# Editing a nanobody against a SnoaL-like protein

The target is a SnoaL-like domain-containing protein from Actinomycetes, possibly one domain of a longer chain. Its binding site spans a helix, a strand and neighbouring loops, mixing hydrophobic and polar side chains.

Target sequence: MATPVTSLDQLNLAFADRFNARDLDGLMALNVDDVVFVPAPGQPVQGEAAVRGALEQFLGLNLPISMVVRHVFQSGSTSLAIADWTITGTGPDGSEIALAGTTADVAAYDEEHGWRYVIDNPFGTA

Starting nanobody: EVQLVESGGGLVQAGGSLRLSCAASGRDFNDFNFGWFRQAPGKERTFVARIIVFPPVTYYADSVKGRFTISRDNAKNTVYLQMNSLKPEDTAIYYCAAKDALSSSDDYDYWGQGTQVTVSS

Modelled complex:
Amino acid sequence: MATPVTSLDQLNLAFADRFNARDLDGLMALNVDDVVFVPAPGQPVQGEAAVRGALEQFLGLNLPISMVVRHVFQSGSTSLAIADWTITGTGPDGSEIALAGTTADVAAYDEEHGWRYVIDNPFGTA
Amino acid sequence: EVQLVESGGGLVQAGGSLRLSCAASGRDFNDFNFGWFRQAPGKERTFVARIIVFPPVTYYADSVKGRFTISRDNAKNTVYLQMNSLKPEDTAIYYCAAKDALSSSDDYDYWGQGTQVTVSS
């Protein structure tokens, strides 16, 4: 079981750290069980297998993510995080990759698990 | 099951442009990655371009980078290949192919019947 995130401002940073460590189980642990993941603009997926599969495709680029948290807004046990991210470089087949986005992530807090994504939307402005 | 029908091929002079279309039907278009492949007479079928849903990236063969652009229109269930600055060596049958976006297989499962592109010098 990956370590719970108890500080709201650390959730996106924990995602980046686990992504860059290629820790798929650790990434899944940042999500609630019924998380909505938006791996492309306007195209949500849900369900453990679908979310895991989509994250695995991002990891398959074999490139690090750079993430800068812009804003975090909290109302009780619910939060909205705005972070700017990039994945850039030469992909596994030699193609140049230039992915970027600004998140609109919704997270929820509970005592057992800490902060976890309810909606993980890396294309929040798209 | 998804069915793919290519169109837009034809005869064009070197330096010209064509836009190929691949109409997809039968299953949810948004669940699939798509690719364009081509086969010149007497040669093996080769990769041209692919468009990935998750993450939303495109890939191109070196021989077409900067000249060809793959795109998709989810509302029309259609994949496009815009081909600019065409050369005689681009002459081939062009095939559209699809695979489930979340599949770990490298293989494309569904193929169109192809559309001929002929570039005259």

Numbering is sequential along each chain. All structures and binding effects here are model predictions, and experiments might show something different.

## 1. F54T, P56G and S103T

Problem: What follows from F54T and P56G in the binder's CDR2 loop, with S103T in CDR3?

Solution: The design ranks far lower than the start. Originally, Phe54 rests against target Pro39, Ala40 and Val45, Pro56 meets target Leu99 and Phe123, and Ser103 grazes target Gln57. The variant cannot be placed reliably. Lost packing and a looser loop may contribute, but no edit is isolated.

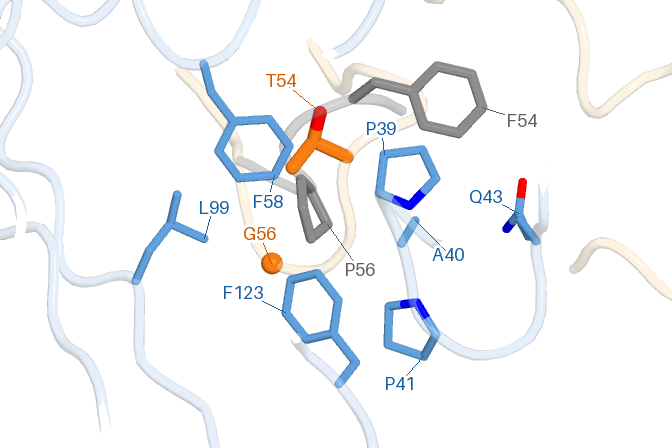
F54T and P56G overlaid on the earlier pose, with old side chains gray, new ones orange and target residues, including Pro39, Leu99 and Phe123, blue. Here and below, any dashes link polar atoms that lie close in one sampled model; the text follows the consensus of the predictions, so the two can differ.

## 2. F54N, V57A and Y59N

Problem: How does CDR2 respond to F54N, V57A and Y59N?

Solution: Predicted binding is greatly reduced. Binder Val57 and Tyr59 normally share the target's Ile97, while Phe54 covers the target loop around Pro39. No dependable complex emerges, perhaps because so much nonpolar surface disappears at once.

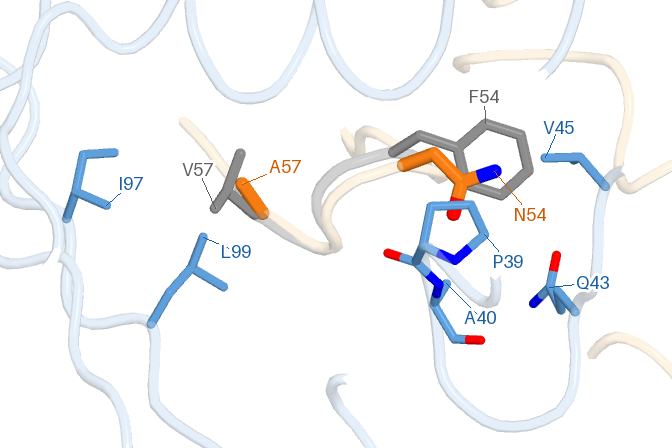
F54N and V57A overlaid on the earlier pose, near target Pro39, Ile97 and Leu99.

## 3. Y59Q

Problem: What does Y59Q do alone?

Solution: Predicted binding is essentially unchanged, so the start remains the running best. Tyrosine touches target Asp93, Ser95 and Ile97, whereas glutamine keeps only Ser95. Binder Arg50 also loses its salt bridge to Asp93, suggesting that neither this bridge nor the ring is indispensable here.

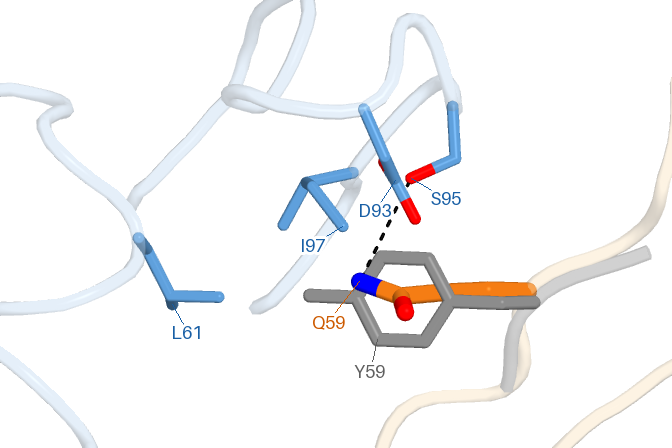
Y59Q beside target Asp93, Ser95 and Ile97.

## 4. F54D, P55Y and V57R

Problem: How do F54D, P55Y and V57R fare together?

Solution: Computed binding goes down sharply. Binder Pro55 starts among target Gln57, Phe58, Leu61 and Leu99, and binder Phe54 and Val57 also meet nonpolar groups. The new arrangement is uncertain, but two charges and a bulky ring plausibly suit this greasy surface poorly.

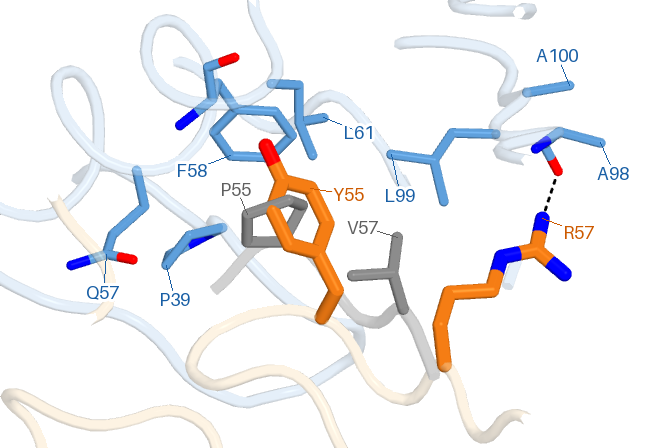
P55Y and V57R with target Phe58, Leu61 and Leu99.

## 5. N30D, V57R and L102F

Problem: What happens with N30D, V57R and L102F, one edit in each CDR?

Solution: This design underperforms badly in silico. Beforehand, Asn30 skims target Gln43, Val57 contacts target Ile97 and Leu99, and Leu102 lies on the target helix. Charge beside the hydrophobic strand is one possible cause, though the new contacts are unresolved.

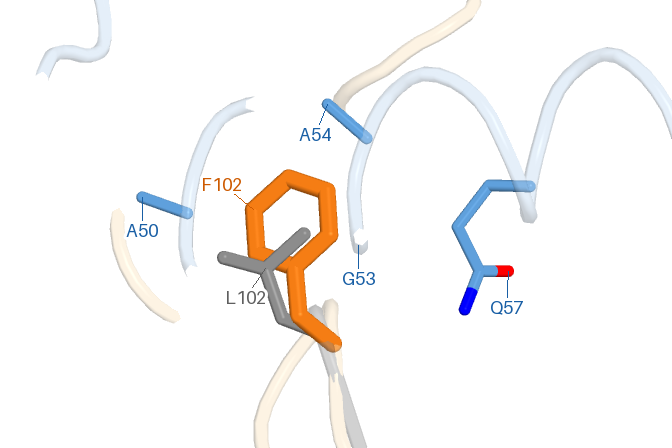
L102F overlaid on the earlier pose, near target Ala50, Gly53 and Ala54.

## 6. L102S

Problem: What is the effect of L102S in CDR3?

Solution: The edit is expected to reduce affinity. Leucine covers Ala50, Gly53 and Ala54, small residues on the target helix. The variant has no trustworthy placement, but a short, polar serine probably covers that patch less well.

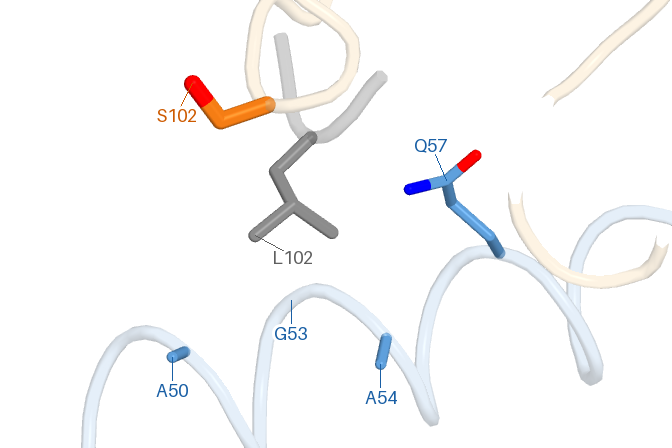
L102S facing target Ala50, Gly53 and Ala54.

## 7. P55W

Problem: Where does P55W rank?

Solution: It ranks far below the running best. Proline fits against target Gln57, Phe58, Leu61 and Leu99, while tryptophan yields no convincing complex. Its double ring is hydrophobic but may be too large for the space.

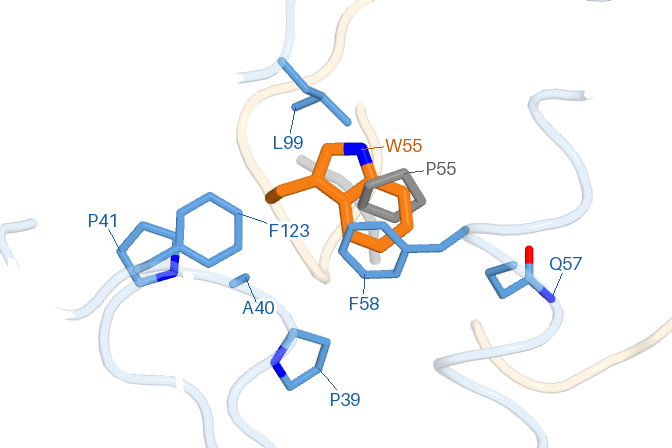
P55W overlaid on the earlier pose, among target Gln57, Phe58 and Leu99.

## 8. N30A, F54Y and S103F

Problem: What comes of combining N30A, F54Y and S103F?

Solution: Predicted binding is reduced. Binder Asn30 and Ser103 make only glancing contact to begin with, and F54Y adds a hydroxyl to a ring lying against target Pro39, Ala40 and Val45. With the new geometry in doubt, the contacts do not identify a cause.

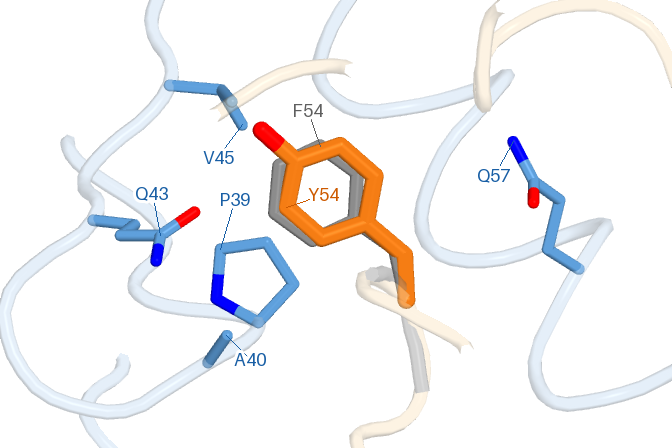
F54Y near target Pro39, Ala40 and Val45.

## 9. N30S, Y59F and L102D

Problem: How does a design with N30S, Y59F and L102D compare?

Solution: It ranks lower than the start. The edits shorten the binder's peripheral Asn30, remove a hydroxyl from the ring beside target Asp93 and Ser95, and make the helix-facing leucine acidic. The last echoes L102S, but blame is tentative with combined edits and no reliable structure.

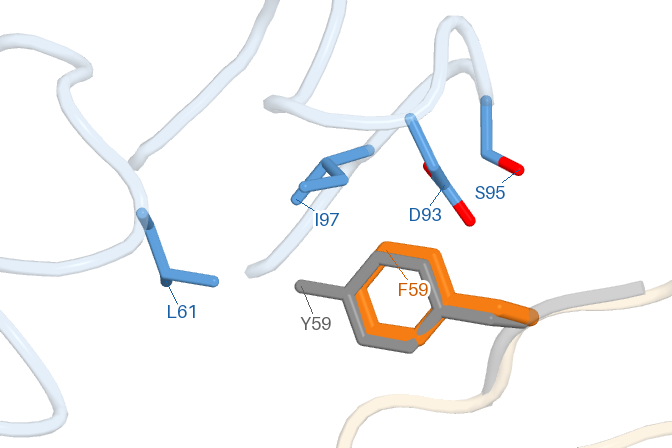
Y59F beside target Asp93, Ser95 and Ile97.

## 10. I52Y, P55I and L102P

Problem: What do I52Y, P55I and L102P do together?

Solution: Predicted binding is improved, and all three edits pass into the running best. Ile52 has no consistent contact, but Tyr52 reaches target Gln57. Ile55 keeps proline's contacts with target Gln57, Phe58 and Leu61, gives up Leu99 and adds a backbone hydrogen bond to Gln57. Pro102 meets the target helix at Gly53 and Glu56.

Elsewhere, binder Asn33 gains a hydrogen bond to Gln57, and binder Phe54 shifts from the target's Pro39 loop toward the helix. Closer engagement of Gln57, whose amide can both donate and accept hydrogen bonds, may explain the joint gain.

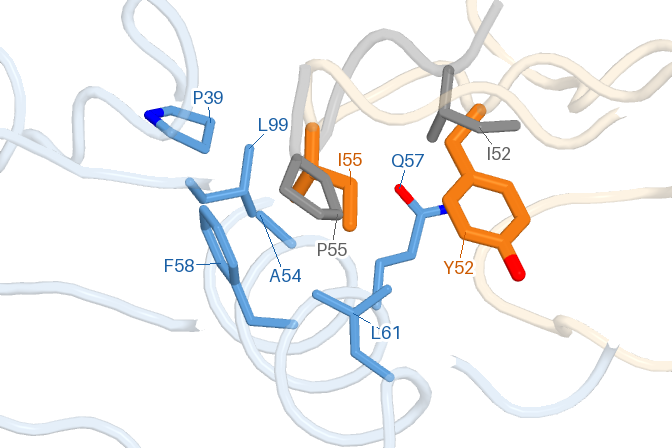
P55I and I52Y with target Gln57, Phe58 and Leu61.

## 11. F54Y, I55P and P102G

Problem: How does this running best respond to F54Y, I55P and P102G?

Solution: Computed binding goes down. Tyr54 reaches back to target Pro39 and Ala40, and Pro55 regains target Leu99, but both positions lose their backbone hydrogen bonds to target Gln57. Gly102 gives up proline's helix packing, and binder Asn33 and Tyr52 also let go of Gln57. The regained contacts apparently do not repay these losses.

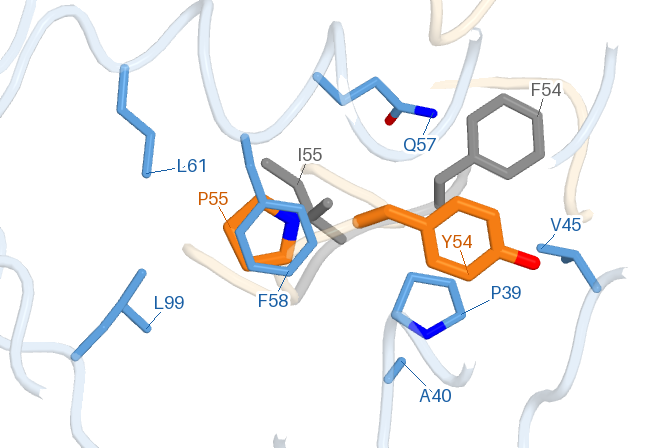
F54Y and I55P near target Pro39, Gln57 and Leu99.

## 12. Y52L, I55P and P102G

Problem: What if Y52L accompanies I55P and P102G instead?

Solution: The design falls far below the running best in silico. All three replaced residues contact the target helix, and their successors cannot be located with confidence. The steeper fall than in design 11 hints that Tyr52 matters, although binder position 54 also differs.

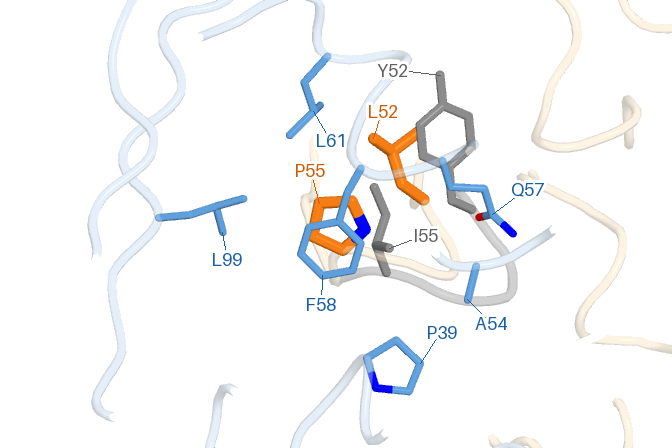
I55P and Y52L near target Gln57, Phe58 and Leu61.

## 13. R50P

Problem: What does R50P do at the start of CDR2?

Solution: It is expected to reduce affinity greatly. Arginine's salt bridge to target Asp93 becomes impossible, and no credible binding mode remains. Since design 3 loses that bridge at little cost, proline may also be distorting the binder's backbone.

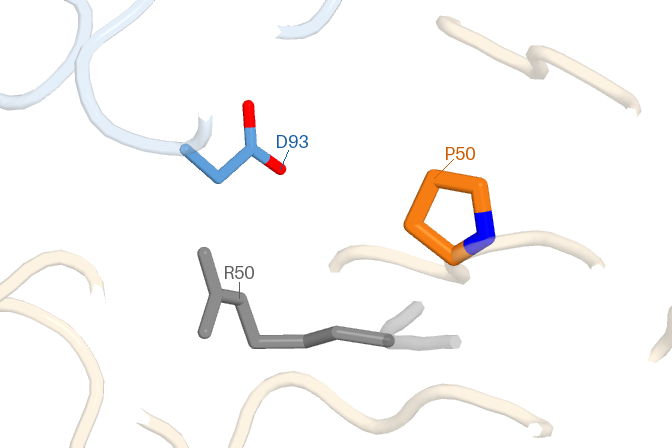
R50P opposite target Asp93.

## 14. F54G

Problem: How does F54G fare by itself?

Solution: It outperforms the running best in silico and is carried forward. Phenylalanine contacts target Val45, Gly53, Ala54 and Gln57, whereas glycine merely brushes target Pro39 and Ala40. Binder Tyr52 loses its packing against Gln57, and Ile55 its hydrogen bond there, but binder Arg50 gains hydrogen bonds to target Ser95 and the Asp93 backbone. A small, flexible residue may let CDR2 settle differently.

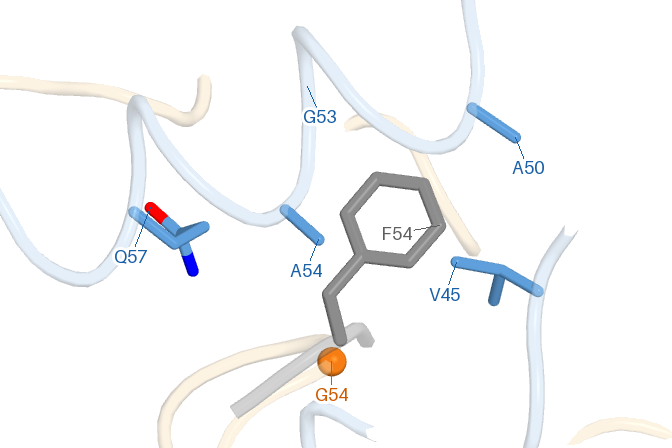
F54G with target Val45, Gly53, Ala54 and Gln57.

## 15. A101V

Problem: What follows from A101V in CDR3?

Solution: Predicted binding is sharply reduced. Alanine only grazes target Gln57, and the valine variant has no well-defined placement, so contacts explain little. A branched side chain might crowd Gln57 or the binder's own loops.

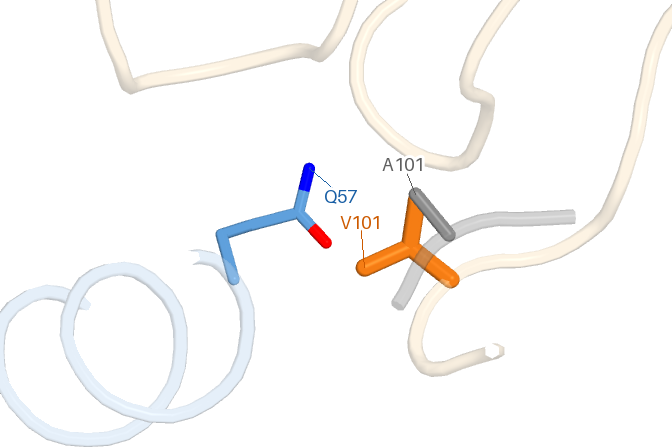
A101V beside target Gln57.

## 16. S104T

Problem: What follows from S104T in the same loop?

Solution: Computed binding goes up, and the edit joins the running best. Threonine keeps the hydroxyl and adds a methyl group, yet both residues scarcely reach target Pro92. That contact does not explain the gain.

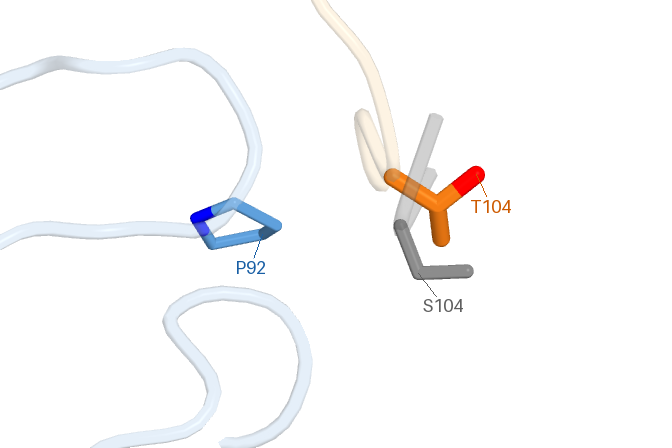
S104T beside target Pro92.

## The resulting nanobody

Design 16 is the overall best, carrying I52Y, F54G, P55I, L102P and S104T. It ranks far higher than the start, and its interface is predicted with moderate confidence.

Final sequence: EVQLVESGGGLVQAGGSLRLSCAASGRDFNDFNFGWFRQAPGKERTFVARIYVGIPVTYYADSVKGRFTISRDNAKNTVYLQMNSLKPEDTAIYYCAAKDAPSTSDDYDYWGQGTQVTVSS

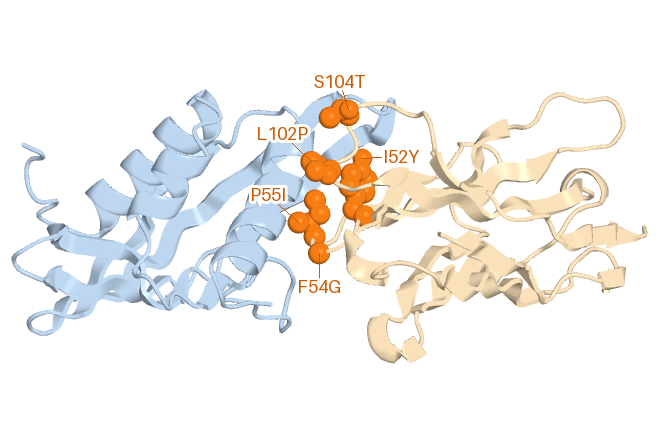
The whole final complex, with the target pale blue, the binder pale orange and side chains changed from the start as orange spheres.

## What this target wants

At the target helix, the predictions favor hydrogen bonds to Gln57, supplied by binder Asn33 and the Val53 backbone. They also favor moderately sized nonpolar side chains there: Ile55 against target Phe58 and Leu61, and Pro102 against Gln57. Binder Pro56 covers target Ala40, Pro41 and Phe123, while binder Val57 meets target Leu99.

Around target Asp93 and Ser95, the favored partners are hydrogen-bond donors, namely a positively charged Arg50 and Tyr52, whose ring also rests on target Leu61. Because Tyr52, Ile55 and Pro102 arrive together, their separate worth is unknown. The predictions also prefer glycine at binder position 54 and threonine at 104, and tolerate glutamine at 59 in the starting design.

Single edits argue against proline at binder position 50, tryptophan at 55, valine at 101 and serine at 102. Charges at 54, 57 and 102 also look unfavorable, though that evidence comes only from combined edits.